# Side-chain substitutions in a minibinder against ArgJ

The site on the arginine biosynthesis bifunctional protein ArgJ from Planctomycetota posed a problem of mixed chemistry. Its helices and loops place nonpolar surface beside charged side chains and exposed backbone, so a binder must cover the former without stranding polar groups away from water. All structures and outcomes here are computed predictions, untested by experiment.

Target sequence: MELAKMIPADGEGATHLIEISVAGAETDEQARAIARTVGLSNLVKTAVYGNDPNWGRIVSAAGYAPAAVDPQRASLKLNGFELFRDGQPVPFDAAAASRSMQENPTTRIELVVGNGPGRGTHWTSDLTEEYVRFNSEYTT

Starting binder, 80 residues: QNYSPEFQEIQKAGQDLYRFSKGVYDDPNASKEDKAEAKKIALKKRRKYKKRFAKNPPSSSQATDAFDFYTGNALKLFDQ

Predicted starting complex, target first:
Amino acid sequence: MELAKMIPADGEGATHLIEISVAGAETDEQARAIARTVGLSNLVKTAVYGNDPNWGRIVSAAGYAPAAVDPQRASLKLNGFELFRDGQPVPFDAAAASRSMQENPTTRIELVVGNGPGRGTHWTSDLTEEYVRFNSEYTT
Amino acid sequence: QNYSPEFQEIQKAGQDLYRFSKGVYDDPNASKEDKAEAKKIALKKRRKYKKRFAKNPPSSSQATDAFDFYTGNALKLFDQ
Repeated sequence: MELAKMIPADGEGATHLIEISVAGAETDEQARAIARTVGLSNLVKTAVYGNDPNWGRIVSAAGYAPAAVDPQRASLKLNGFELFRDGQPVPFDAAAASRSMQENPTTRIELVVGNGPGRGTHWTSDLTEEYVRFNSEYTT
Repeated sequence: QNYSPEFQEIQKAGQDLYRFSKGVYDDPNASKEDKAEAKKIALKKRRKYKKRFAKNPPSSSQATDAFDFYTGNALKLFDQ
């Protein structure tokens, strides 16, 4: 009976839902554009897949968005862990953050990108479009 | 945590480039030509750092990601 408790609950090819919430943009449309840019980043997706709280990939992805970002006001939380504040990386418990990603089906990324009223959210998964395309063509 | 002296130096370099660019962008006395020159200076400094990173990669890839974040947003100021 003890062996049955050791069977992993996560399935083969375990994935996360990724929720990216952006606040502080100039408009809601710009906030959604930033959130979408972060969610489409293959580097962000692979970090989440590996339970890596990689704030660098997240902020870098946000910087590529076709919308204004104030890097001096930028802040980032991942699953409630503050990783970046006032434009600076901050000390955080990386093992605990990684464990929160491993133990939850959703990774929640919360970005503040300025002091404007714009807010938006984008949902995606940690599977890349390339990986999903390959597997859907292969498995029928 | 990746907060070595090397990491902090790279962060400061990126932040200083952003502050320089923001200072020119926000200056009510800066002409269109002053802003164009500031953009050239920012591009040249960014290129110099990125060549240095390519030759001697920092121990943390997040240091260069943060540098790109600051300097990319600095250049975005001049893309109006």

Each trial modified the best design so far, termed the parent. Residues belong to the binder unless identified as the target's.

## 1. Y18W/D65G

Y18 in helix 1 lay against target P71 and Q72, and D65 in helix 3 against target G56. The variant was predicted to engage the target more tightly and became the parent. W18 additionally reached target D70, while Q62 gained hydrogen bonds to target W55 and G56. The larger ring or the room left by glycine may have helped.

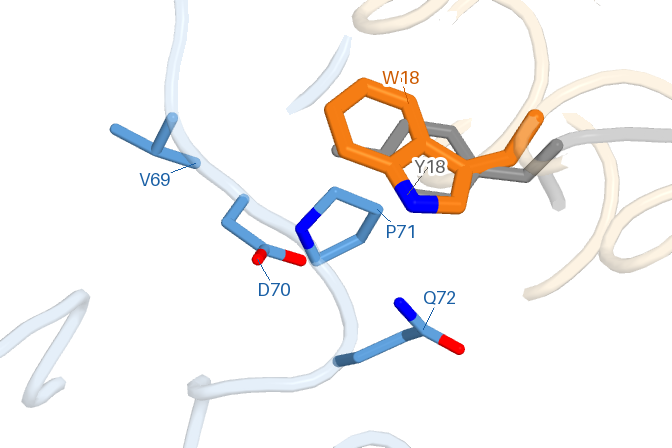
Y18W beside target V69, D70, P71 and Q72, with the old side chain gray, the new orange and target residues blue. Dashes in these pictures mark polar contacts in a single prediction; the text counts only contacts that most of the models share.

## 2. W18Y/N73G

W18 covered target D70, P71 and Q72; N73 in helix 3 touched target P71 and hydrogen-bonded to the target V69 backbone. The pair appeared detrimental to predicted binding and was dropped. Y18 hydrogen-bonded to target D70, but G73 kept little contact, and Q62 and K76 each lost a backbone bond. Glycine may also have loosened the helix.

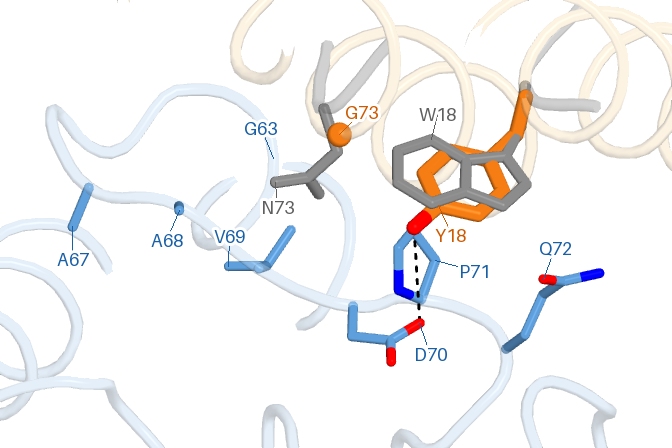
W18Y/N73G near target V69, D70, P71 and Q72.

## 3. Q62L/Y70L

In helix 3, Q62 hydrogen-bonded to target W55 and G56, and Y70 to the target G87 backbone. Following these substitutions, modelled binding was far weaker, and the parent stood. The leucines retained some packing but could form none of those bonds, a likely reason for the loss.

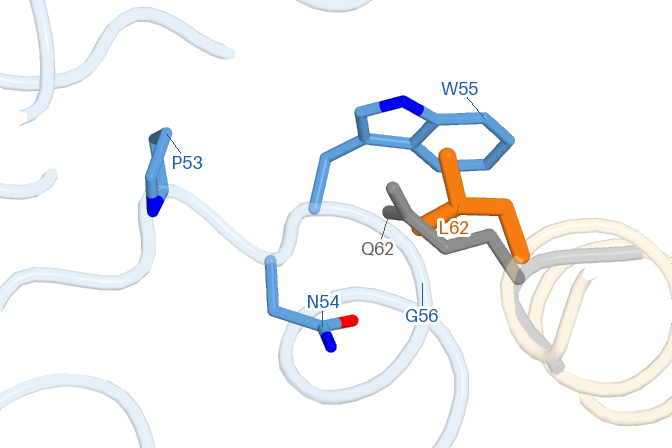
Q62L beside target N54, W55 and G56.

## 4. S60M/S61E

Neither serine, early in helix 3, contacted the target consistently. Predicted binding improved, and both substitutions were carried forward. E61 formed a salt bridge with target R57 and a hydrogen bond to target N54, whereas M60 found no steady partner. Charge pairing is the likelier explanation, although it was not isolated.

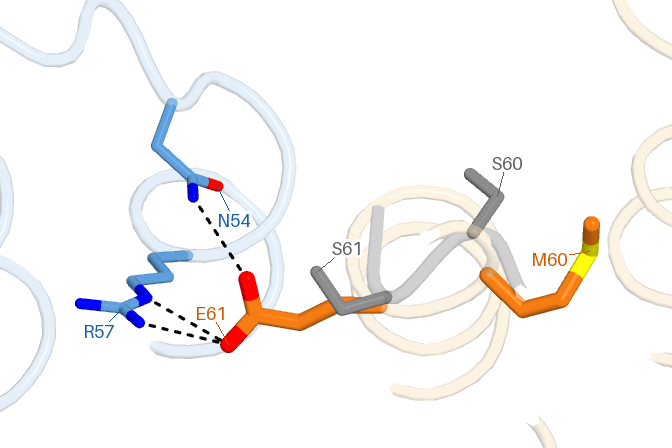
S60M/S61E with target N54 and R57.

## 5. P5A/R19E/N73S

In helix 1, P5 had no stable contact and R19 grazed target Q72; N73 met target V69 and P71. Benchmarked against the parent, the variant ranked lower for predicted binding and was discarded. S73 retained only target P71, and K76 lost its bond to target A67. These losses may have contributed, but no single substitution could be blamed.

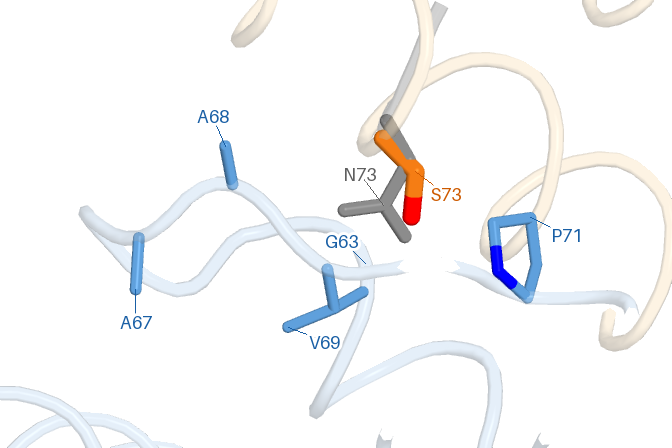
N73S near target A67, V69 and P71.

## 6. F7K/E61Y/K76I

F7 in helix 1 rested on target W55, E61 paired with target R57, and K76 in helix 3 hydrogen-bonded to the backbone of target G63, A65 and A67. Computed binding deteriorated sharply, and the parent was kept. The variant could not be placed reliably, leaving its contacts unknown. Removing an aromatic contact, a salt bridge and a hydrogen-bond donor together probably cost too much.

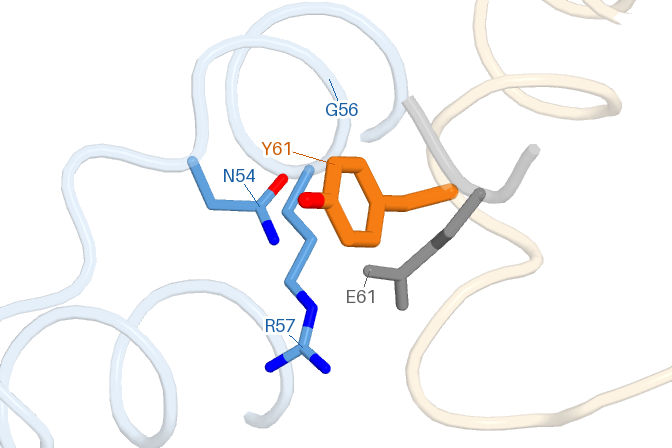
E61Y, overlaid on the parent's pose, with target N54, G56 and R57.

## 7. Q15L/Q62N/Q80E

Q15 in helix 1 and terminal Q80 brushed target Q88 and A68, respectively; Q62 bonded to target W55 and G56. The variant was predicted to engage the target less tightly and was set aside. N62 kept the bond to target G56 but lost those to target W55, suggesting that the shorter amide lacked reach.

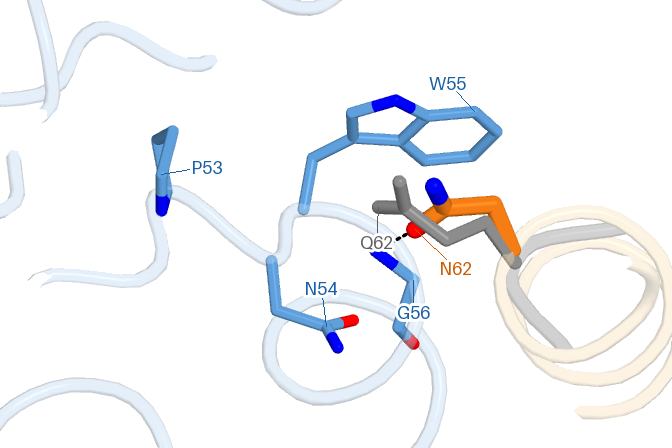
Q62N beside target N54, W55 and G56.

## 8. A66V/F69Y/Y70V

In helix 3, A66 lightly touched target W55 and V59, F69 sat among nonpolar target residues including V59, V69 and F84, and Y70 bonded to target G87. The set appeared strongly detrimental to modelled binding and was rejected. V66 gained packing, but Y69 lost target V69 and F84, and V70 lost the backbone bond. The added hydroxyl may have suited the nonpolar pocket poorly.

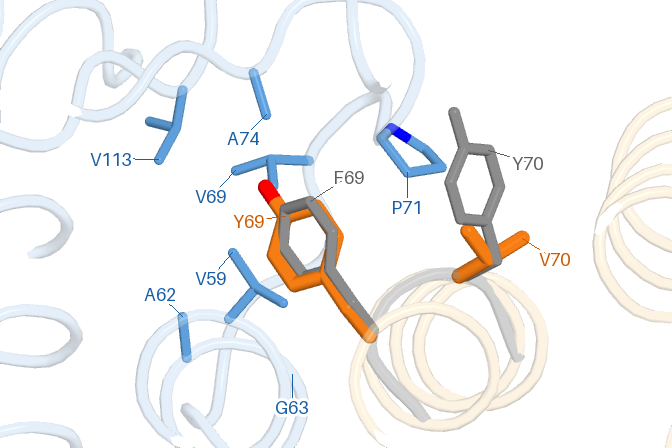
F69Y/Y70V among target V59, A62, V69, P71 and A74.

## 9. R46F/E61F/Q62H

R46 in helix 2 grazed target Y64, E61 paired with target R57, and Q62 bonded to target W55 and G56. Following the substitutions, predicted binding was much weaker, and none was kept. F61 touched target R57 without a salt bridge, and H62 missed the target W55 backbone. Both polar losses plausibly mattered.

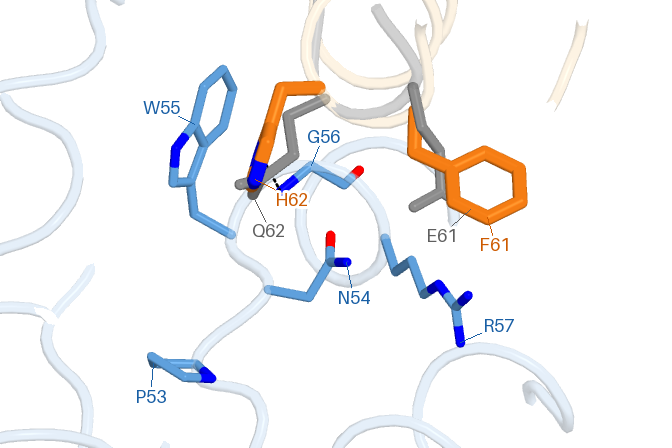
E61F/Q62H with target N54, W55, G56 and R57.

## 10. N73A/Q80R

N73 contacted target V69 and P71, while Q80 scarcely reached target A68. Predicted binding was essentially unchanged, so the parent remained. A73 lost target V69, and R80 formed a salt bridge with target E26. These changes may have cancelled, or each may have mattered little.

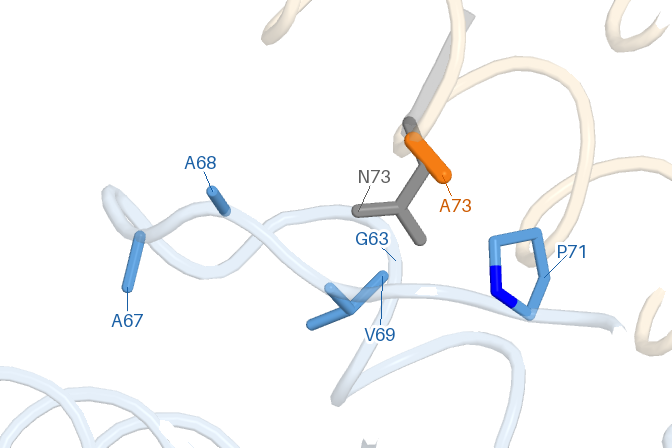
N73A near target V69 and P71.

## 11. Q11I/K40R/G72I

Q11 in helix 1 lay on target P89, K40 in helix 2 had no steady contact, and G72 in helix 3 skimmed target G63. The variant ranked above the parent for predicted binding and replaced it. I11 kept target P89, I72 covered target G63 and Y64, and R46 gained a hydrogen bond to that tyrosine. Since R40 remained unengaged, added nonpolar burial by the isoleucines seemed the likelier cause.

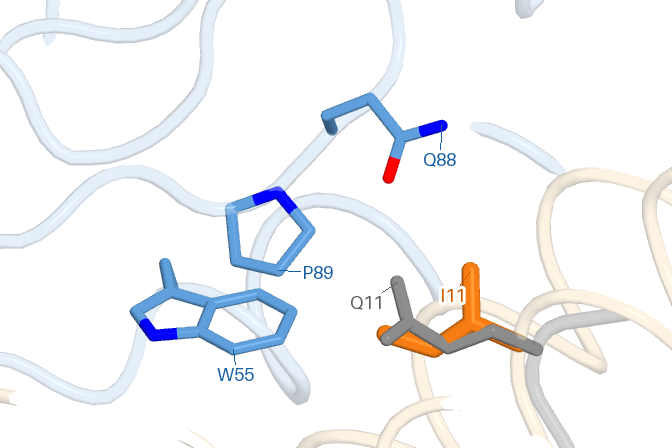
Q11I with target W55, Q88 and P89.

## 12. S21A/A42L

Neither S21 in helix 1 nor A42 in helix 2 had a lasting target contact. Computed binding held about steady, and the parent was retained. The replacements also stayed off the interface, which probably explains the result.

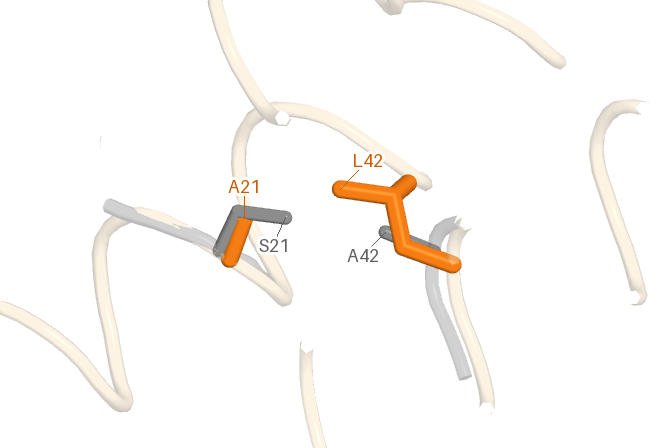
S21A/A42L, with no target residue close enough to draw.

## 13. Q62H/N73H

Q62 bonded to the side chain of target W55 and the backbone of target W55 and G56; N73 rested against target V69 and P71. The variant was predicted to engage the target far less tightly and was dropped. H73 gained a backbone bond to target V69, but H62 lost both backbone bonds. A rigid ring seemingly could not reproduce glutamine's geometry.

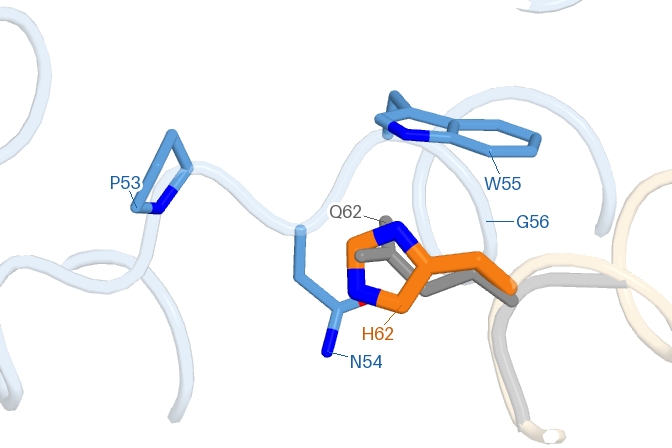
Q62H beside target N54, W55 and G56.

## 14. F7I/F69H

F7 touched target W55, and F69 filled the nonpolar pocket. The pair appeared highly detrimental to predicted binding and was discarded. I7 lost steady contact, while H69 bonded to the target V59 backbone but gave up target G63, V69 and A74. One hydrogen bond apparently could not repay the lost packing.

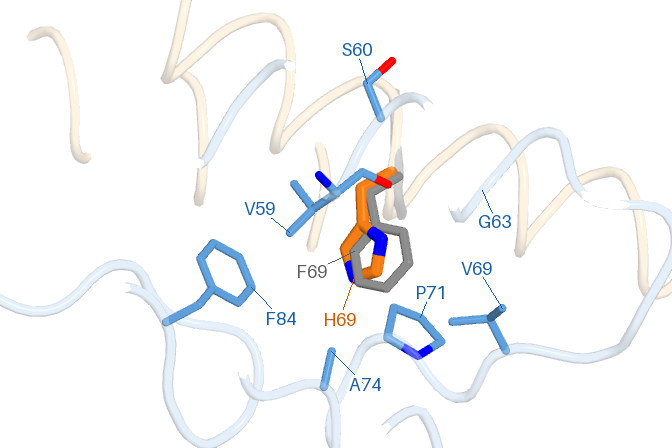
F69H among target V59, G63, V69, P71, A74 and F84.

## 15. Q15M/W18Y

Q15 lightly contacted target G87 and Q88, and W18 lay over target P71 and Q72. Following the substitutions, modelled binding was about as strong as before, and the parent stood. M15 reached target Q72, and Y18 preserved tryptophan's partners, suggesting that either ring could serve.

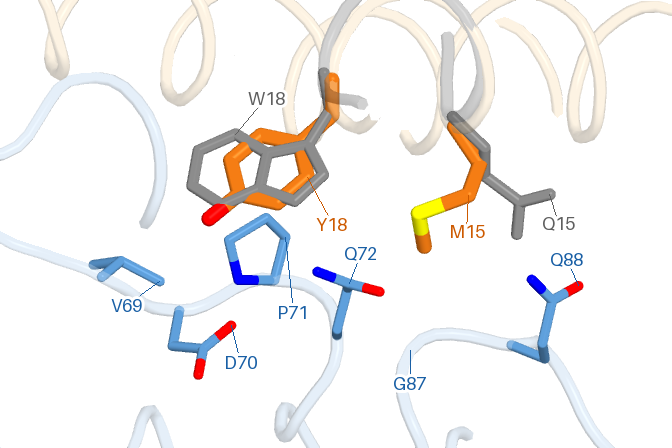
Q15M/W18Y near target P71, Q72, G87 and Q88.

## 16. Q8L/R19E/N73S

Q8 in helix 1 had no steady partner, R19 grazed target Q72, and N73 touched target V69 and P71. Predicted binding improved, and all three substitutions were kept. E19 hydrogen-bonded to target Q72, S73 retained target P71, Y70 gained a bond to that proline's backbone, and L8 made no stable contact.

R19E/N73S had fared worse alongside P5A in trial 5. Here N73 already lacked its bond to target V69, so replacing it may have cost less, though the contacts do not settle the reversal.

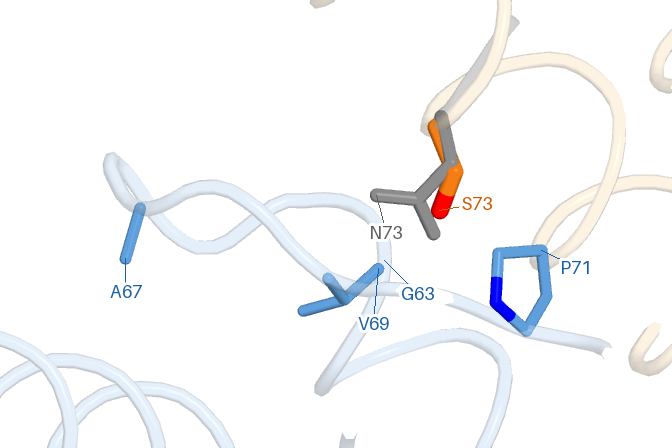
N73S with target G63, A67, V69 and P71.

## The resulting design and the site's preferences

Trial 16 gave the best design, with a confidently modelled interface and predicted binding far better than the start's. It carried Q8L/Q11I/Y18W/R19E/K40R/S60M/S61E/D65G/G72I/N73S.

Final sequence: QNYSPEFLEIIKAGQDLWEFSKGVYDDPNASKEDKAEAKRIALKKRRKYKKRFAKNPPSMEQATGAFDFYTISALKLFDQ

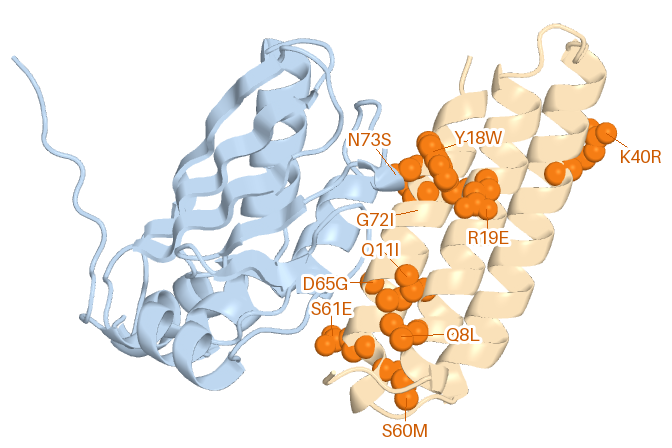
The final complex, with the target pale blue, the binder pale orange and side chains differing from the start as orange spheres.

The predictions favored an interface carried by helix 3, although every substitution was tested in combination. Its nonpolar contacts came from phenylalanine at 69, in the pocket around target V59 and F84, and isoleucine at 72, against target Y64. Its preferred polar residues were glutamate at 61 for target R57, glutamine at 62 for target W55 and G56, and tyrosine at 70 and lysine at 76 for exposed target backbone. Glycine was accommodated at 65, while the choice at 73 depended on context.

On helix 1, the predictions favored phenylalanine at 7, isoleucine at 11 and an aromatic ring at 18. They disfavored variants that shortened or replaced the amide at 62, put a polar ring at 69 or an aliphatic residue at 70, or exchanged the charge at 61 for an aromatic side chain.